Client: The target is RimI from Flavobacteriales, the acetylase of ribosomal protein S18. The site comprises an exposed strand and neighbouring helices, with hydrophobic side chains among charged ones.

Target sequence: MTKYLIPNFVKNYEMDLKIDKLDLDEISLVMPMMKDFYEIDGYPFDTETTRKNFEIFVESPNLGQCFILKNEENEVVGYMILNYLFSFEFGGMMCFLDELYIKPVAQGKKYGGKAVVFAQEFAQKQNLKMMFLEIENHNERAIHLYQKLGFKMHKRSIMTYEP

Starting minibinder, 91 residues: VRLPSQVLRNKEDLREFAEFLRALMRENGRPAGEEDINSIMTLYFEDGSPEPVTLEELERILADDDYELDVIVIDDDDGDVRARVFLNRRR

Structure prediction before any mutation:
Amino acid sequence: MTKYLIPNFVKNYEMDLKIDKLDLDEISLVMPMMKDFYEIDGYPFDTETTRKNFEIFVESPNLGQCFILKNEENEVVGYMILNYLFSFEFGGMMCFLDELYIKPVAQGKKYGGKAVVFAQEFAQKQNLKMMFLEIENHNERAIHLYQKLGFKMHKRSIMTYEP
Amino acid sequence: VRLPSQVLRNKEDLREFAEFLRALMRENGRPAGEEDINSIMTLYFEDGSPEPVTLEELERILADDDYELDVIVIDDDDGDVRARVFLNRRR
């Protein structure tokens, strides 16, 4: 065999996705996407507070990991955040898939599903004991995707309190 | 980490996918025989635990026109290559 086919020459090819850990100097690339993401559900977004939190987060590996998502042309198409939580019940570190955002122009290319697959592989390599996510009950499309990827509905609810 | 993917609809698509995996494994300095390719593939299906799967088994699945396979390859920066194979019904 003189040369193998790269993905973009194969029939039925779907765009490749590149996922890497976010560096400090890449925070400015993610901030606009996070603002857009929060606006979808009407969540507040303060630029100065968020930037400071990002700097703390990126430099604190025990808090979690932010990933930047790029297409084959190295264009930023999204981001993903895993938050860590130590759990005596689960026997070690676990995580929440807290945020996963794909730019509207990049949607419909299965990047969301590929990001979740990457997150699951990352969790296995990091020996994380469990991965949680929150999903709106009416979001049947996302629920189906996550169940296909091996997630199961949790039997308990989460309650909140604002101190 | 790169995550190339394909949709496999028939035996020809599977053959092309196998050749892609062999080339990728070699690029990463890995053995690329049939047993090596079989060792990196995992079949996912709704409501079932993921299971190892071979090219021969995938060929048998694709012999049924009602099914197709979505494959996602995880091409890790450390040279580790894995493939997730998702079984889908066409209709």

Consultant: All the structures and binding effects here are computed estimates that experiments would have to confirm.

Client: Binder R84 lies against target V117, hydrogen-bonds to Q120 and forms a salt bridge with E121, while binder N88 hydrogen-bonds to target K148. If we introduce R84L/N88S, should we expect improvement?

Consultant: No, expect a decline, with no reliable binding pose. Leucine cannot make arginine's polar bonds and serine has less reach than asparagine, so either change could be responsible.

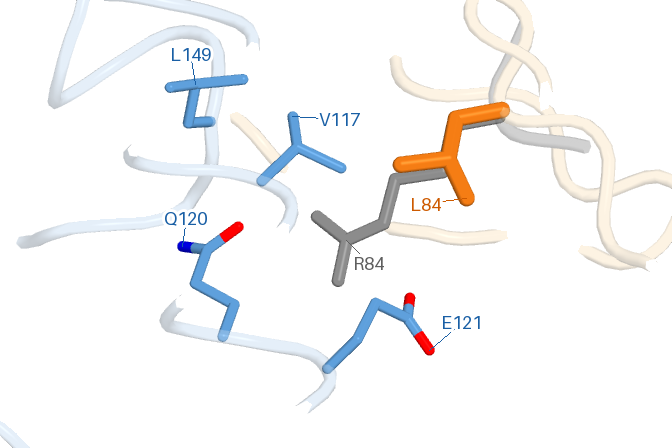
R84L overlaid on the parent pose, with the old side chain gray, the new one orange, and target V117, Q120, E121 and L149 blue. In every panel, a dashed line is a polar contact in that particular model; a bond that most other predictions lack is treated as absent in the text.

Client: Binder loop residue E46 has no steady target contact. Is E46N harmful or helpful?

Consultant: Very harmful, by prediction, and the binder's placement becomes uncertain. A negative charge disappears, but the contacts don't explain the loss.

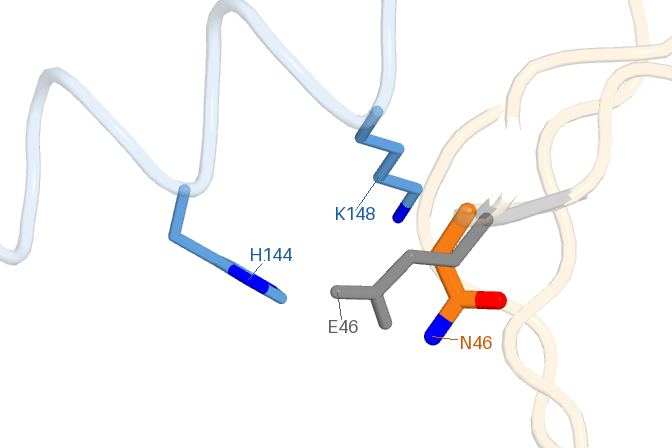
E46N overlaid on the parent pose, with target H144 and K148.

Client: Binder V1 pairs its backbone with target I19 and rests against F118. How would you characterise V1G?

Consultant: Strongly unfavourable: predicted binding suffers and no clear pose emerges. Glycine probably gives up the hydrophobic contact and loosens the strand's end.

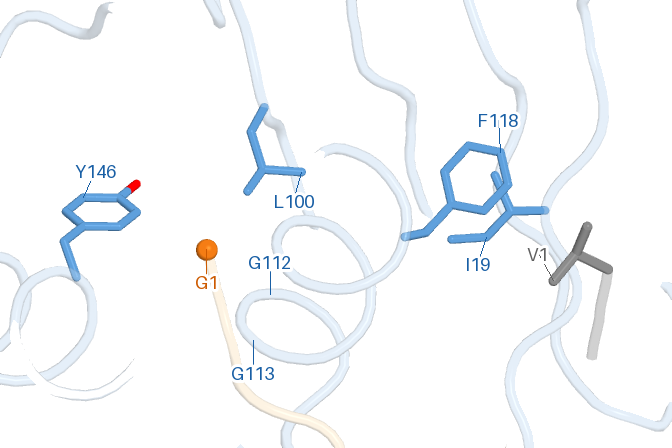
V1G overlaid on the parent pose, with target residues including I19 and F118.

Client: Binder R2 leans on target K18, and binder Q6 grazes target N12. What does R2V/Q6V do to the complex?

Consultant: It is predicted to weaken it greatly. Valine generally suits strands, but without a dependable pose I can't trace the loss to either change.

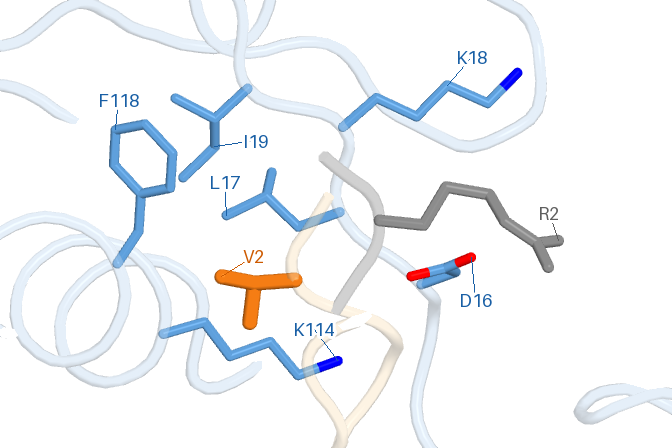
R2V overlaid on the parent pose, with target residues including D16, L17 and K18.

Client: Binder F86 sits against target K148 and L149. Is F86R an upgrade over the parent sequence?

Consultant: No, it's a large predicted downgrade, with no settled pose. Arginine likely fits poorly because it replaces a hydrophobic ring with a positive charge beside a lysine.

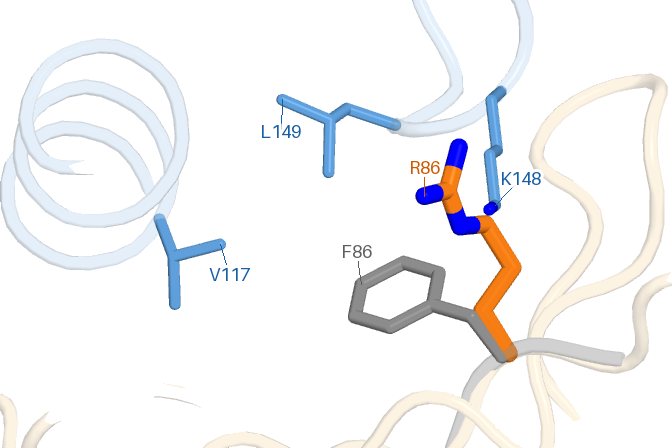
F86R overlaid on the parent pose, with target V117, K148 and L149.

Client: Binder I74 and R84 both contact V117 and E121 on a target helix. With I74R/R84I, is binding tightened or loosened?

Consultant: Much loosened, by the look of the prediction, which finds no convincing pose. The hydrophobic and charged roles may not be interchangeable between these strands.

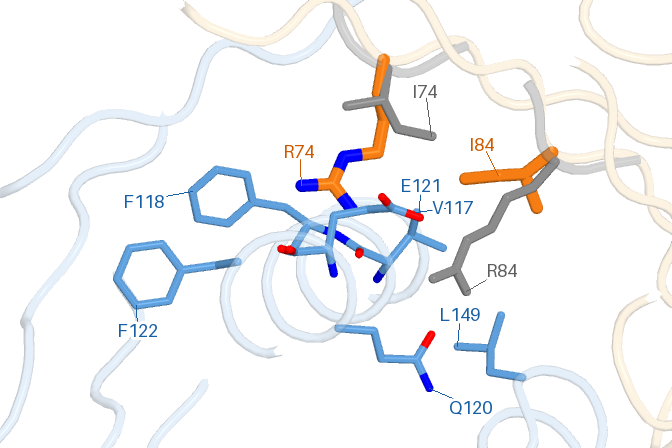
I74R/R84I overlaid on the parent pose, with target residues including V117, Q120 and E121.

Client: Back to binder R2, beside target K18. Should we expect R2F to improve binding?

Consultant: No, expect a steep decline and an unresolved pose. Both hydrophobic replacements fare badly, hinting that this position prefers a polar residue, though valine comes with a second change.

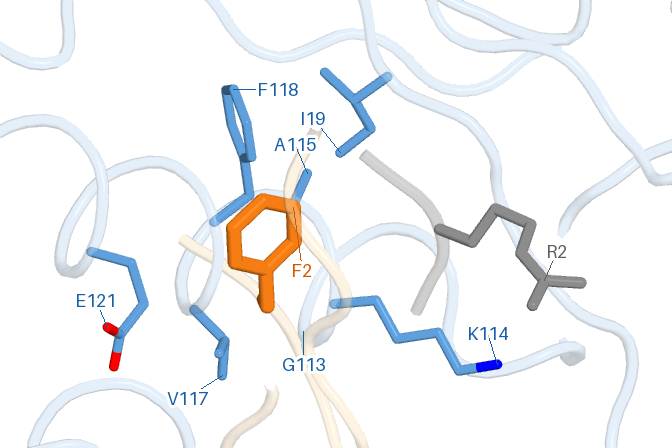
R2F overlaid on the parent pose, with target residues including I19, K114 and F118.

Client: Binder L3 pairs with target L17 and nestles among I19, K114 and F118, while binder I74 covers target V117 and E121. Does L3V/I74Y help or harm?

Consultant: It is expected to do considerable harm, and the binder can't be placed reliably. Valine may underfill its space, tyrosine may crowd the helix, or both.

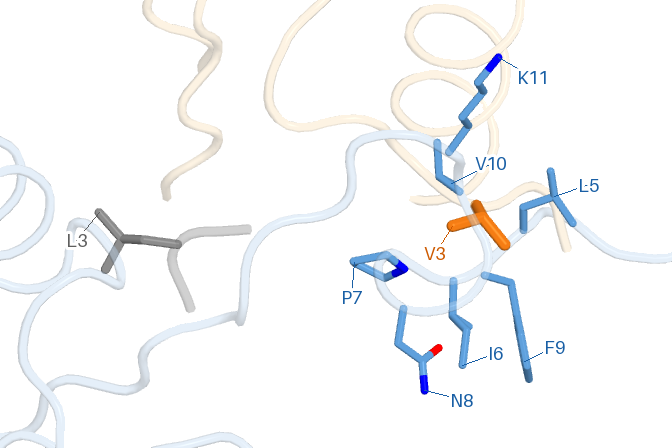
L3V overlaid on the parent pose, with target residues L5 through K11.

Client: Binder E46 lacks a steady partner, while binder D70 forms salt bridges with target K110 and K148. What is the effect of E46Y/D70E?

Consultant: Very unfavourable for modelled binding, with no trustworthy pose. Given E46N, losing E46 is a plausible cause, but this design doesn't separate the changes.

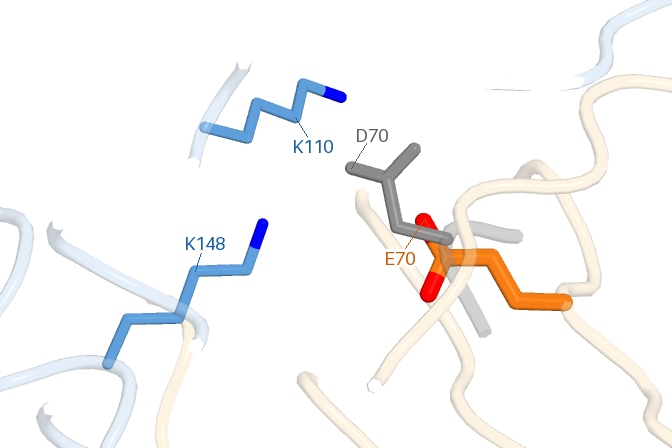
D70E overlaid on the parent pose, with target K110 and K148.

Client: Binder loop residue D78 forms a salt bridge with target K125. What does D78E do to binding strength?

Consultant: It weakens it in the prediction and leaves the pose uncertain. The charge is unchanged, so the loop may prefer aspartate's shorter shape. The starting design is still the parent sequence.

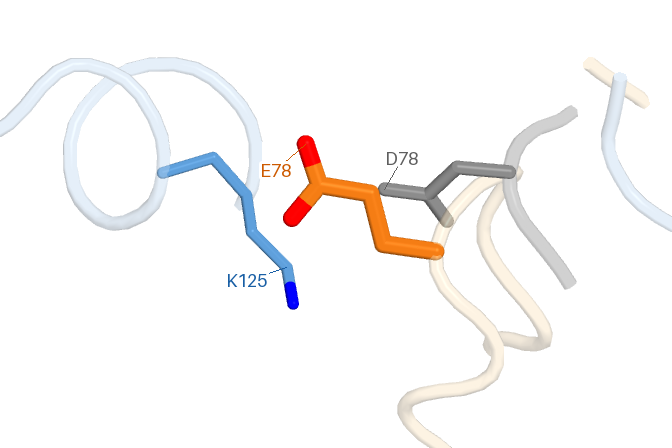
D78E with target K125.

Client: Binder Q6, in the first strand, only brushes target N12. Is Q6G an upgrade?

Consultant: Yes, a large predicted upgrade, and this becomes the parent sequence. G6 lightly touches target F9 and N12, and binder D80 now rests against target K125. Such modest contacts hardly explain the gain. Perhaps removing the side chain, or freeing the backbone, lets the strand settle better.

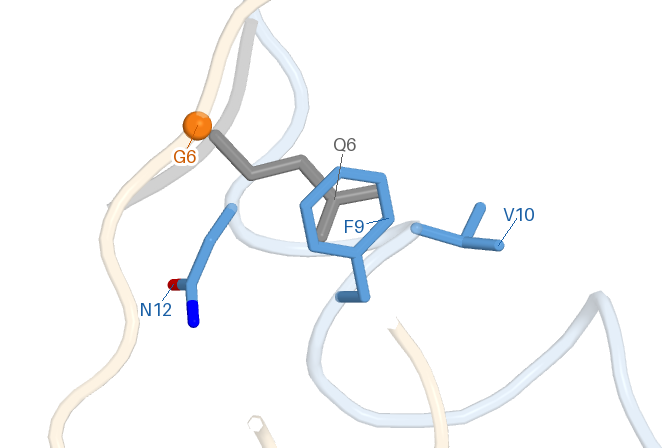
Q6G with target F9, V10 and N12.

Client: In this parent, binder R84 still meets target V117, Q120 and E121. Does R84H tighten or loosen binding?

Consultant: It loosens it, going by the model. Histidine touches V117 and hydrogen-bonds to E121, but loses the salt bridge and the Q120 contact, suggesting that arginine's reach and charge matter. Binder S5 also loses its backbone pairing with target E14.

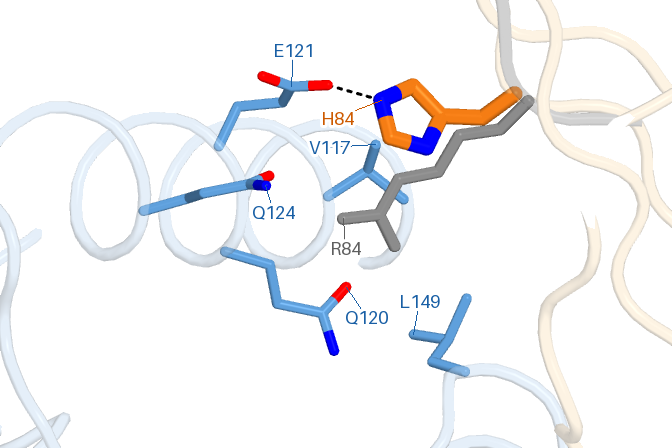
R84H with target residues including V117, Q120 and E121.

Client: Binder V1 now makes backbone hydrogen bonds to target I19 and D20, and touches F118. Should we expect improvement from V1G in this background?

Consultant: No, expect a decline. The backbone bonds survive and binder E27 gains contact with target K3, but the F118 contact goes. That suggests valine's side chain contributes beyond strand pairing.

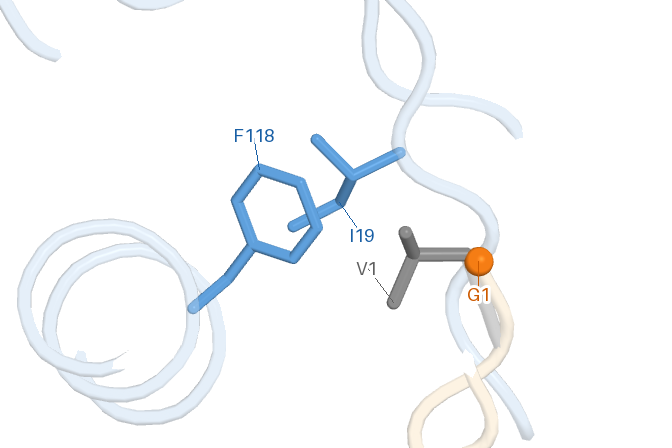
V1G with target I19 and F118.

Client: Binder S5 hydrogen-bonds to target E14 and K114, and binder I74 lies on target V117 and E121. Is S5T/I74M harmful or helpful?

Consultant: Very harmful, as computed. Threonine keeps the backbone pairing and the K114 bond but loses serine's additional bond to E14. Methionine trades V117 for F118, and binder F17 meets target Y13. Either change could disturb the fit.

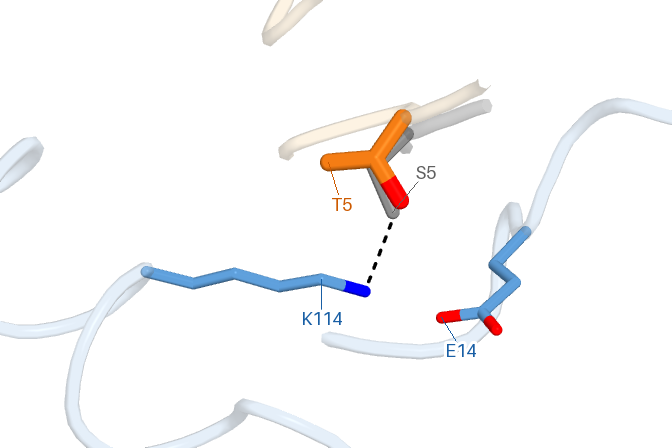
S5T with target E14 and K114.

Client: Binder R82 lies against target E121 in a salt bridge. How would you describe R82Y?

Consultant: Unfavourable: predicted binding suffers. Tyrosine rests on target K125 instead, and binder D80 loses its packing there. The ring apparently can't compensate for the missing charge pair.

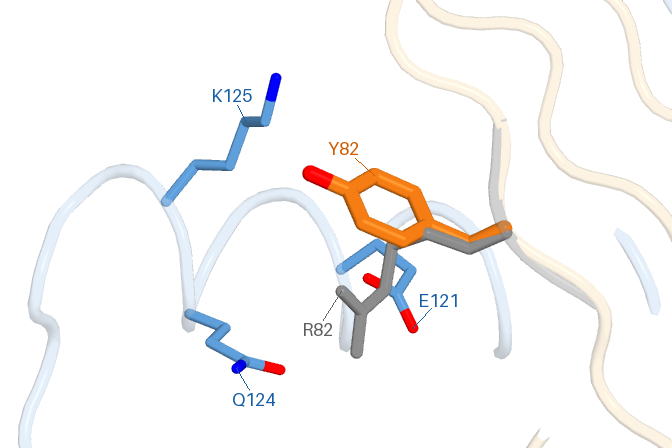
R82Y with target E121, Q124 and K125.

Client: Returning to binder S5, bonded to target E14 and K114, what does S5W do to the complex?

Consultant: It weakens it sharply in the model. Tryptophan lies against target K110 and K114, but serine's hydrogen bonds vanish, backbone pairing included. Despite new contacts elsewhere, the ring is probably too bulky for the strand to sit properly.

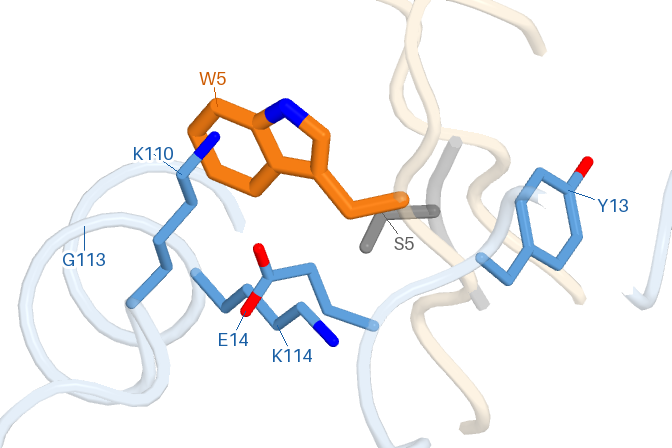
S5W with target residues including E14, K110 and K114.

Client: Binder P4 touches target D16, while binder D70 has no steady contact in this parent. Is P4Y/D70E an upgrade?

Consultant: Yes, a predicted upgrade, and both changes join the parent sequence. Binder Y4 keeps the D16 contact, and E70 forms a salt bridge with target K110. Binder V71 gains target Y13, although binder L3 loses a hydrogen bond to target K114 and binder R2 approaches the like-charged target K18. Replacing proline may relax the strand, and glutamate reaches farther, but neither earns the credit alone. D70E also appears in the much poorer E46Y/D70E design.

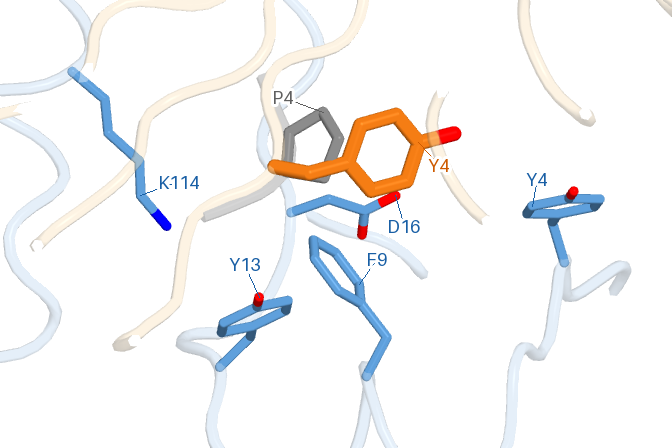
Binder P4Y with target Y4, F9, Y13, D16 and K114.

Client: Binder I74 still contacts target V117 and E121, and binder R84 bonds to target Q120 and E121. With I74V/R84H, is binding tightened or loosened?

Consultant: Loosened, according to the prediction. Valine no longer reaches V117, histidine again lacks the Q120 bond and the salt bridge, and binder V71 leaves target Y13. R84H is unfavourable alone in the earlier parent, so valine's share is unclear.

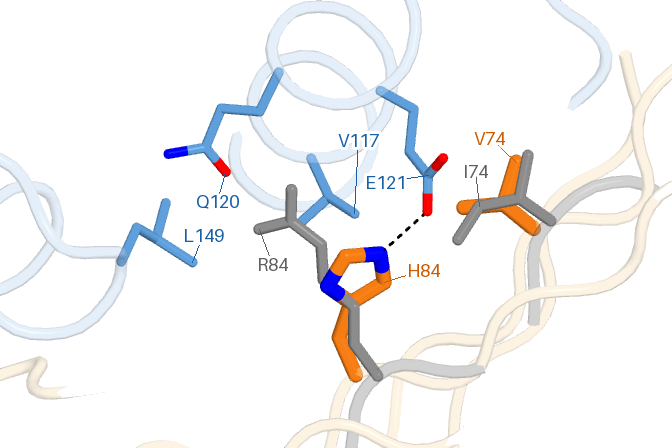
I74V/R84H with target V117, Q120, E121 and L149.

Client: Which design is best overall?

Consultant: Q6G/P4Y/D70E, which is predicted to bind far better than the start and has a confidently modelled interface.

Its sequence: VRLYSGVLRNKEDLREFAEFLRALMRENGRPAGEEDINSIMTLYFEDGSPEPVTLEELERILADDDYELEVIVIDDDDGDVRARVFLNRRR

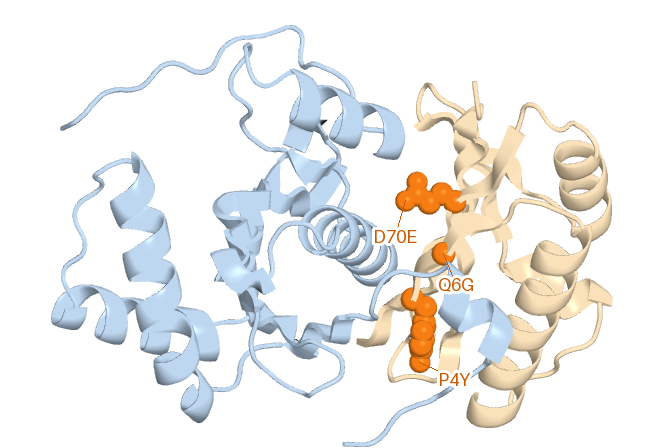
The whole final complex, with the target pale blue, the binder pale orange and the side chains that differ from the start as orange spheres.

Client: What does this target want from a binder?

Consultant: The predictions favour a first strand whose backbone pairs with target E14, L17 and I19. Along it, they favour hydrophobic V1 and L3 against target F118, a small hydrogen-bonding serine at position 5, and glycine at position 6. Binder Y4 and E70 are favoured as a pair, meeting target D16 and K110 respectively.

Against the helices, they favour hydrophobic binder I72 and I74 over target V117, and binder F86 against target K148 and L149. Complementary charges surround these contacts: the long, positive binder R82 and R84 for target E121, and binder D76, D78 and D80 for target K125.

They argue against bulk at binder position 5, stripping the side chain from position 1, a positive charge at 86, lengthening D78, and replacing the arginines at 2, 82 or 84. They also favour keeping binder E46, even though it has no steady contact with the target.